The surface that this binder covers on its target, an Immunity protein 63 domain-containing protein from the Chryseobacterium group, is mostly strands and loops. It offers an exposed strand edge, aromatic and histidine rings, and several acidic side chains.

The target sequence is MSRNQKKFHEIKDFLIEKLGEKIKYSRDEDETEYLEIKNSNFWISNTFGELVVGYGFNHTHFSEEFNNLNDGIFQVFALLTNRIKTTNYIKGNKIFKTSVEIEYSISNSVIIGTSSIILYPFWKKTQIEINYAERILDLKEIEYKVNTVLETDFTEYSKIKTESNHLRIK

The starting design, a 77-residue minibinder, is GIPVYIKKEKGVEIEKKVEESEDTVTLYVKIIIKDIEYNYVFLFIKSKDTINILDLGGYYVFIEQPQGKVYIIVRKA

Folding the sequences together gives this model.
């Protein structure tokens, strides 16, 4: 079993244990596994033997091959323990662009992805819709388990990731 | 060449061709749903990760190029 698959299952088992009936788990004909949380846009899968971390249409492929598996584990728990802002861009009742942002604090947030739907009614006026989802889990209550899955300190990892993004943007 | 990863749904056929240059990837994709052919050409800049979504009635088709790899993912709408 690859480290990608080991981490997917560790996260799956933890979330099923913690959230119980709020978890929607399924498996495809090709044995691809999906885990969703009811009434949330959060999902993960092991498509292509990767850790795929998603929120609505947005998703990122994480793997040892991409040298980013730990970023994927971090993003799972960052999405679950923070407020999430979704910005939808709409023309003619159709979303043509959507963006997902993790709000670590009032002054510290990170856009994790933007997705575009091609072939939209470009002649219509753009409407912007902003939705907020409150955190699903409390980091203080689960931090020990999170650190175990991540194999390092989540809070230190988070500081490095958020500070690095801020400096690069600058 | 460039690896292409395809996640299919039952009832959807996909044919693809990839051309690579120094800074770009060009993906030619044919999607066949219920005998209807949809042909698209995508130009990716290798330094940028994007998710492009085709809404083809009963299916979403995600066309992605993260880190020099091409993903074509079909999901039932």
């Amino acid at each position: 079993m690859s480290r990608n698959q080991k981490k997917f299952h560790e996260i799956k088992d933890f979330l099923i244990e913690k959230l119980g009936e709020k978890i929607k788990y399924s498996r495809d004909e090709d044995e691809t596994e999906y885990l969703e949380i009811k009434n949330s846009n959060f999902w993960i899968s092991n498509t292509f033997g990767e850790l795929v971390v998603g929120y609505g249409f947005n998703h990122t492929h994480f793997s040892e091959e991409f040298n980013n598996l730990n970023d994927g584990i971090f993003q799972v728990f960052a999405l679950l323990t923070n407020r999430i802002k979704t910005t939808n861009y709409i023309k003619g009742n159709k979303i043509f662009k959507t963006s997902v942002e993790i709000e670590y604090s009032i002054s510290n947030s990170v856009i994790i992805g933007t997705s575009s739907i091609i072939l939209y009614p470009f002649w219509k006026k753009t409407q912007i819709e902003i939705n907020y989802a409150e955190r699903i889990l409390d980091l203080k209550e689960i931090e020990y388990k999170v650190n175990t899955v991540l194999e390092t300190d989540f809070t230190e990892y988070s500081k490095i990731k958020t500070e690095s993004n801020h400096l690069r943007i600058k | 060449g460039i690896p292409v990863y395809i996640k299919k749904e039952k009832g959807v056929e996909i044919e693809k061709k990839v051309e690579e240059s120094e800074d770009t990837v060009t993906l030619y994709v044919k999607i066949i749903i219920k005998d209807i052919e949809y042909n698209y050409v995508f130009l990716f800049i290798k330094s940028k990760d994007t998710i492009n979504i085709l809404d083809l009635g009963g299916y979403y088709v995600f066309i992605e190029q993260p880190q020099g790899k091409v993903y074509i993912i079909v999901r039932k709408a």

All structures and binding effects here are computed, not measured. Each variant is built on and compared with the template, the best design so far.

Binder Leu54 rests on target Ile118, and binder Gln67 on target Phe66. Do L54K and Q67F leave binding intact? No, predicted binding is severely impaired. The variant has no reliable bound position, so its contacts cannot be read. A charge beside hydrophobic Ile118 may be costly, but either change could be responsible.

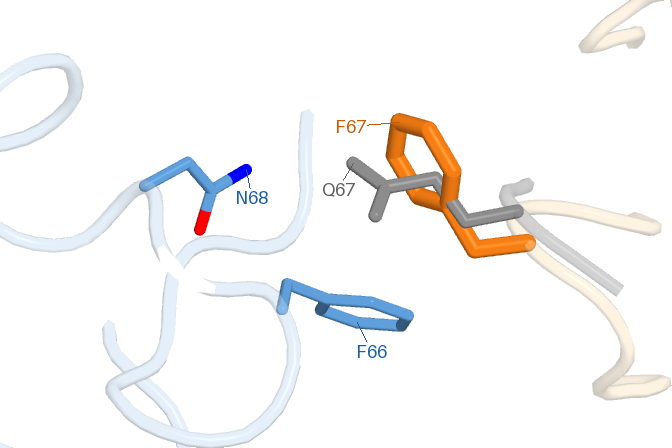
Q67F near target Phe66 and Asn68, with the old side chain gray, the new one orange and target residues blue. Here and below, any dashes link polar atoms that lie close in one sampled model; a bond that most other predictions lack is treated as absent in the text.

Binder Tyr71 lies against target Phe48, Glu50, His61 and Phe66, and hydrogen-bonds to Glu50. Does Y71K leave binding unchanged? No, predicted binding goes down. The lysine forms a salt bridge with Glu50, hydrogen-bonds to His61 and still touches Phe48, but loses Phe66. A thin chain probably fills this aromatic patch less well than a ring.

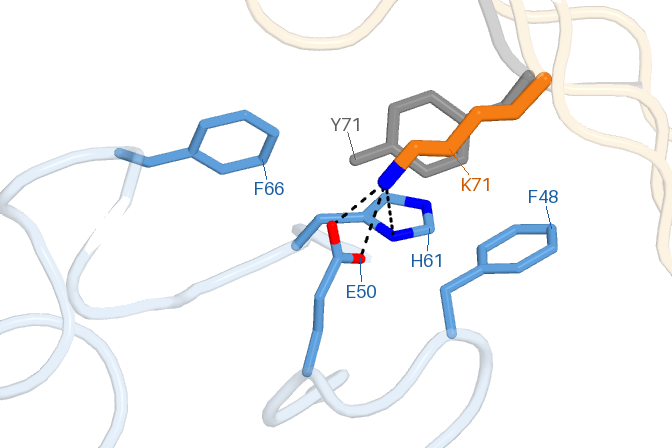
Y71K with target Phe48, Glu50, His61 and Phe66.

Binder Phe42 and Asn52 touch target Ile118, while binder Tyr60 touches target Phe57 and binder Ile6 grazes target Phe48. Would I6K, F42V, N52Y and Y60H make the binder better? Probably not; it looks worse. Val42 falls short of the target, while the other new residues keep their partners. Reduced hydrophobic cover is a possible cause, though no single change can be blamed.

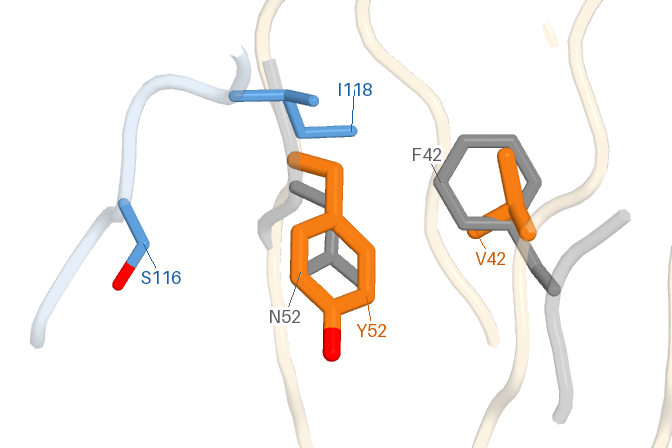
N52Y and F42V near target Ser116 and Ile118.

Binder Pro66 only brushes target His61 and Phe66. Which better describes the P66Q variant, a stronger binder than the template or a weaker one? A stronger one, by prediction, and it becomes the template. Gln66 lies against His61 and hydrogen-bonds to the backbone of target His59, while neighboring Gln67 gains bonds to the target's His61 backbone and Asn68. Glutamine offers hydrogen-bond donors that proline lacks, which likely explains the gain.

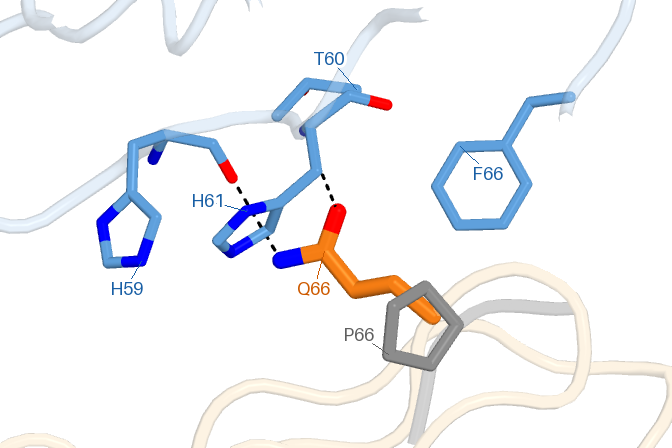
P66Q with target His59, Thr60, His61 and Phe66.

Binder Ile51 and Ile53 pair backbone to backbone with the target's strand edge at Ser116 and Ile118. Binder Phe42 touches Ile118, and binder Glu64 hydrogen-bonds to target His59 and His61. Do F42A, I51L, I53F and E64K together make a better or a worse binder? Neither; predicted binding stays comparable, and the template stands. Phe53 reaches further, to target Phe96 and Ser115, but loses the backbone bond to Ile118. Ala42 loses contact, Lys64 bonds to the His59 backbone, and binder Gln66 and Gln67 give up their hydrogen bonds. Gains and losses may cancel.

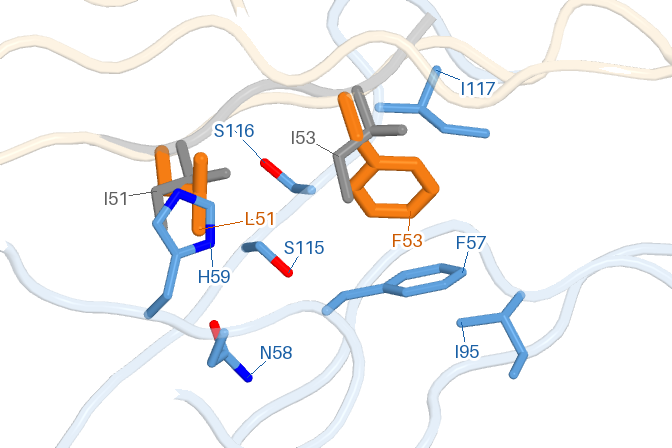
I53F and I51L with target Phe57, His59, Ser115, Ser116 and Ile117.

Binder Tyr5 sits on target Phe48, and binder Glu9 has no lasting partner. Do Y5R and E9R leave binding intact? Yes, and they are predicted to improve it, so both enter the template. Arg5 keeps Phe48 and adds a salt bridge to target Glu50, while Arg9 hovers near target Asp28, Glu29 and Tyr34. Binder Lys10 also gains a backbone bond to Glu29. Added positive charge plausibly suits this acidic region.

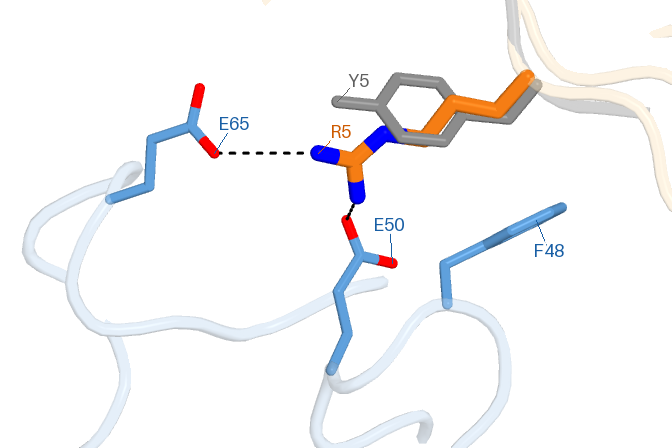
Y5R with target Phe48, Glu50 and Glu65.

Binder Gln67 bonds to the target's His61 backbone and Asn68, and binder Lys69 pairs with target Glu65; both touch Phe66. Binder Lys8 skims target Glu29, and binder Ala77 makes no steady contact. Do K8P, Q67N, K69R and A77Q leave binding unchanged? No, predicted binding goes up, and all four join the template. Asn67 and Arg69 keep those contacts except Asn68, and binder Gln66 gains a bond to the His61 backbone. Pro8 might stiffen its loop, but the contacts do not clearly explain the gain.

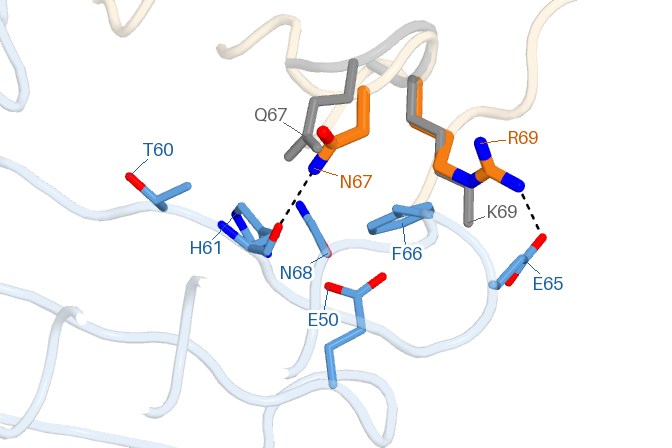
Q67N and K69R with target His61, Glu65, Phe66 and Asn68.

Binder Glu64 hydrogen-bonds to target His59 and His61, and binder Tyr71 to target Glu50. Would E64L and Y71W make the binder better? Probably not; it looks much worse. Leu64 still touches His59, and Trp71 covers target Phe48, His61 and Phe66, but neither keeps those hydrogen bonds. Extra hydrophobic bulk seems a poor exchange for them, though the two effects cannot be separated.

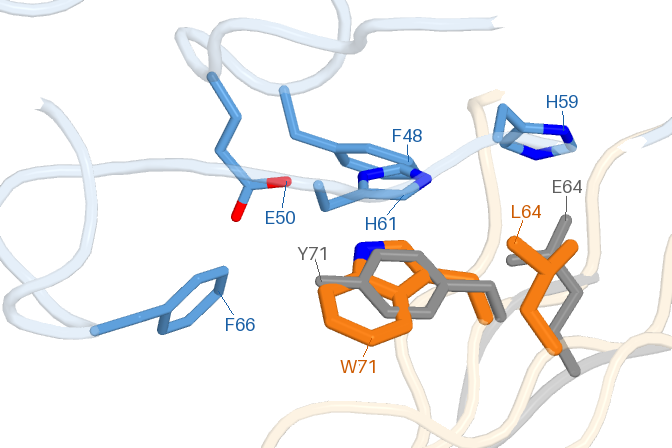
Y71W and E64L with target Phe48, Glu50, His59, His61 and Phe66.

With binder Glu64 bonded to those same histidines, is the variant carrying E64K alone stronger or weaker than the template? Far weaker, by prediction. Lys64 reaches the target's His59 backbone but loses the bonds to the rings. Binder Gln66 and Asn67 lose their bonds to the His59 and His61 backbones, respectively, and binder Arg69 loses target Glu65. Lysine probably disturbs this polar network, a cost that accompanying changes may have masked in the earlier variant with E64K.

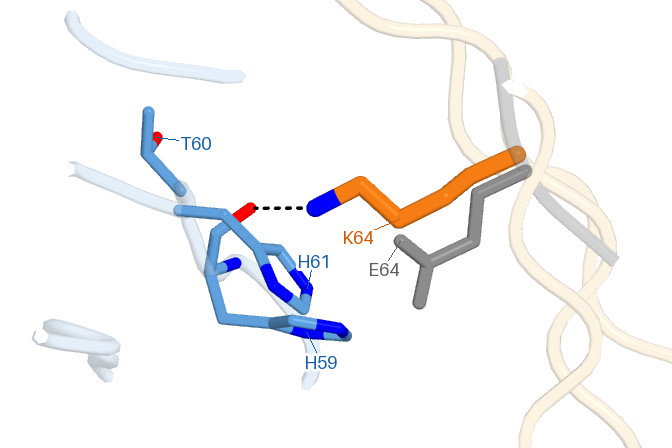
E64K with target His59, Thr60 and His61.

Binder Arg5 lies on target Phe48 and pairs with Glu50 and Glu65. Binder Ile53 and Phe62 both touch target Phe57, along with Ile117 and His59 respectively, while binder Arg75 has no steady partner. Do R5V, I53M, F62H and R75K make a better or a worse binder? A much worse one, as modelled. Val5 loses the salt bridges, Met53 and His62 keep their neighbors, and Lys75 grazes target Tyr34. A more flexible or more polar side chain may fit less well against Phe57, but the cause is not isolated.

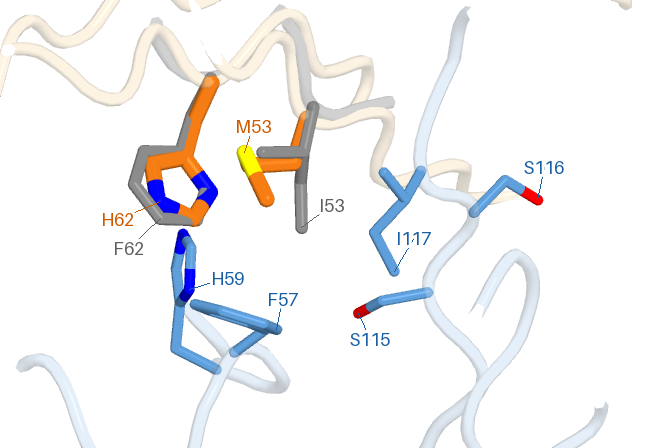
I53M and F62H with target Phe57, His59 and Ile117.

Binder Arg5 has its salt bridges, Leu54 touches target Ile118, Glu64 holds the target histidines, and Arg75 is free. Do R5T, L54M, E64V and R75K leave binding intact? Yes, predicted binding is essentially untouched, and the template stays. Thr5 keeps only target Phe48, Met54 keeps Ile118, and Val64 hardly reaches His59. New contacts may compensate, from binder Arg9 to target Glu29 and from binder Tyr40 to target Ile118 and Leu119. Neither Arg5 nor Glu64 appears indispensable.

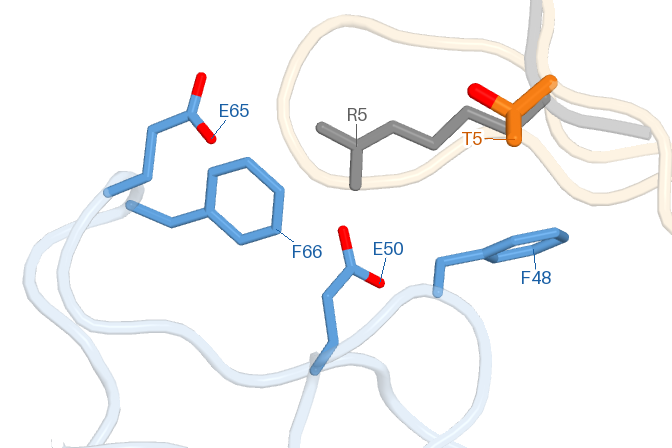
R5T with target Phe48, Glu50, Glu65 and Phe66.

Binder Arg9 forms a salt bridge with target Asp28, and binder Gln66 bonds to the backbone of target His59 and His61. Do R9E and Q66N leave binding unchanged? No, predicted binding drops sharply. Glu9 loses contact, and Asn66 touches His61 without the hydrogen bonds. The acidic target loop probably repels glutamate, and asparagine may be too short to reach the backbone.

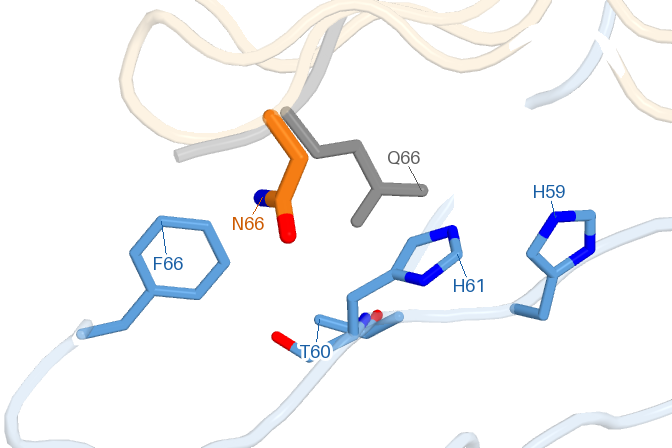
Q66N with target His59, Thr60, His61 and Phe66.

Binder Arg5 touches target Phe48 and pairs with Glu50 and Glu65. Would R5Y, restoring the starting residue, make the binder better? Probably not; it looks unchanged, and Arg5 stays. Tyrosine keeps Phe48 without the salt bridges, so these seem to add little over a ring. That suggests the earlier gain from Y5R and E9R owed more to position 9.

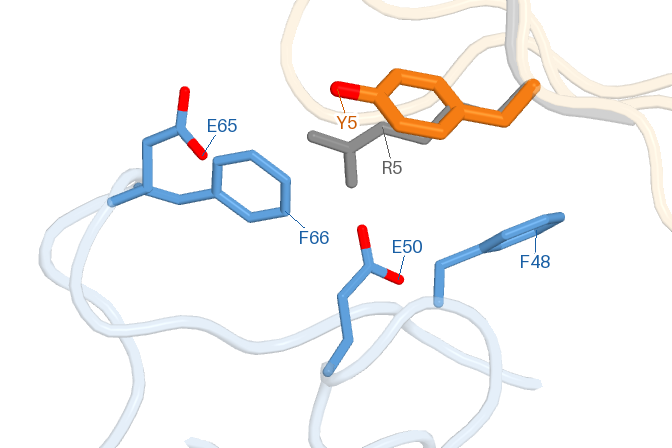
R5Y with target Phe48, Glu50, Glu65 and Phe66.

Binder Arg9 pairs with target Asp28. Which better describes the R9K variant, stronger than the template or weaker? Neither; it is predicted to bind equivalently, and Arg9 is retained. Lysine makes the same salt bridge, so the charge probably matters more than the group carrying it.

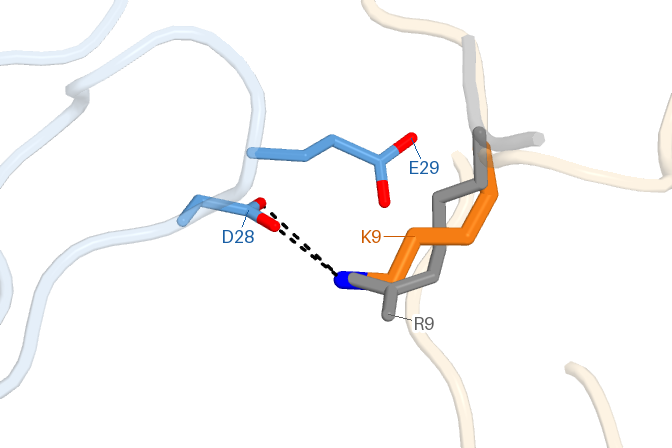
R9K with target Asp28 and Glu29.

Binder Ile53 lies against target Phe57 and Ile117, and binder Phe62 against Phe57 and His59. Do I53L and F62L make a better or a worse binder? A far worse one, in the prediction. Leu53 preserves its contacts and the strand pairing, but Leu62 scarcely reaches either target ring. Lost aromatic packing is the likelier cause, although leucine also favors strands less than isoleucine does.

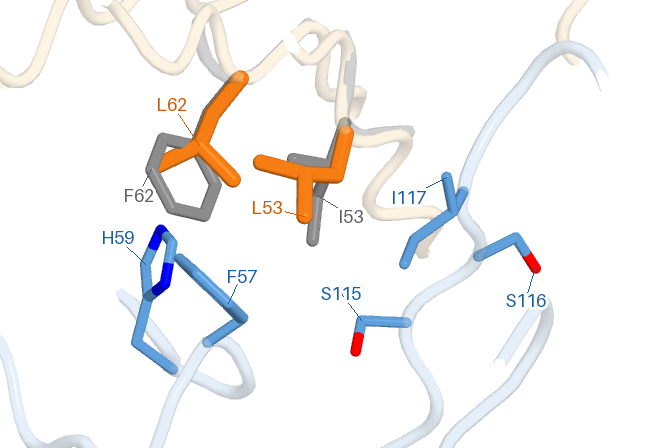
I53L and F62L with target Phe57, His59 and Ile117.

Binder Arg69 pairs with target Glu65 and leans on Phe66. Does R69P leave binding intact? Yes, computed binding is about the same, and the template is kept. Proline retains Phe66 without the salt bridge, suggesting that this charge pair contributes little.

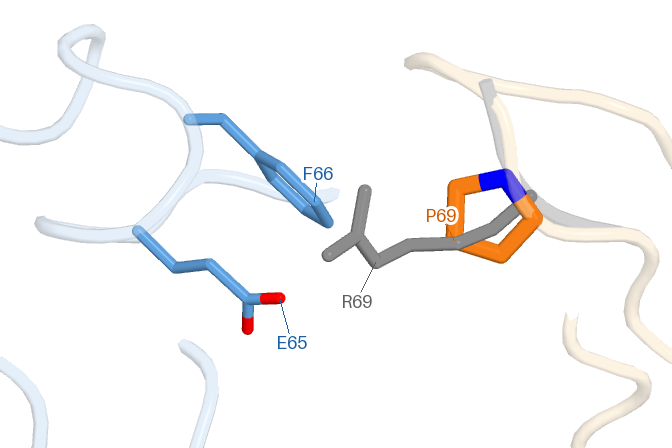
R69P with target Glu65 and Phe66.

Binder Lys10 has a backbone bond to target Glu29, Asn52 touches target Ile118, Glu64 bonds to the target histidines, and Arg69 pairs with target Glu65. Do K10Q, N52S, E64Q and R69I leave binding unchanged? No, predicted binding goes down. Gln10 loses its bond and Ile69 its salt bridge, while Ser52 keeps Ile118. Gln64 bonds to both histidines and to the His59 backbone, which binder Gln66 lets go, as Asn67 does the His61 backbone. This echoes E64K and hints at competition for the backbone, though the other changes may share the cost.

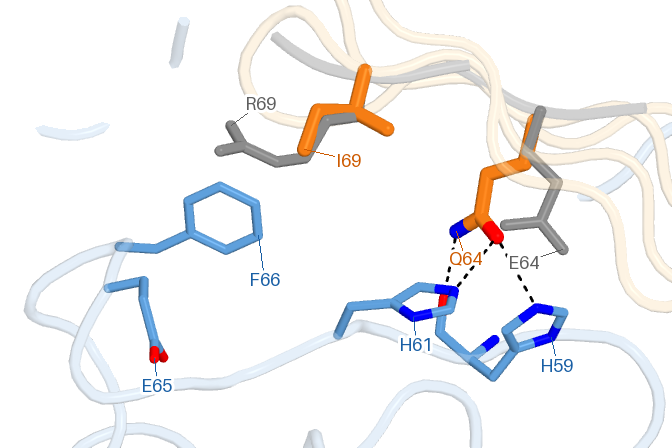
E64Q and R69I with target His59, His61, Glu65 and Phe66.

The best design is therefore the current template, carrying Y5R, K8P, E9R, P66Q, Q67N, K69R and A77Q. It is predicted to bind far better than the start, with a confidently modelled interface.

Its sequence is GIPVRIKPRKGVEIEKKVEESEDTVTLYVKIIIKDIEYNYVFLFIKSKDTINILDLGGYYVFIEQQNGRVYIIVRKQ

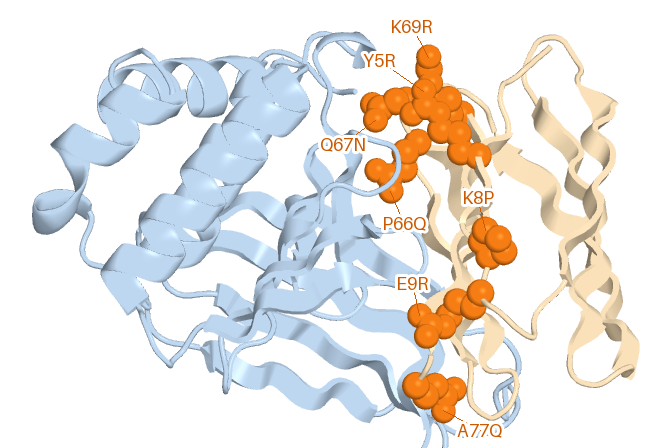
The final complex, with the target pale blue, the binder pale orange and side chains that differ from the start as orange spheres.

The predictions favor a binder whose residues 51 and 53 pair with the target strand at Ser116 and Ile118, with hydrophobic side chains at 51, 53 and 54. They favor phenylalanine at binder position 62 against target Phe57 and His59, and tyrosine at 71, where a ring covers Phe48 and a hydroxyl reaches Glu50. Along the backbone of target His59 and His61, they favor glutamine at binder position 66, flanked by Asn67 and by Glu64 on the histidine rings. The acidic patch around target Asp28 suits binder Lys7 and either arginine or lysine at 9, while binder positions 5 and 69 are more permissive.

On this template, the predictions argue against lysine at 64, and lysine at 71 also fared poorly on its own. With less certainty, since these came in combinations, they discourage an acid at 9, a shorter side chain at 66, a charge at 54 and replacing Phe62.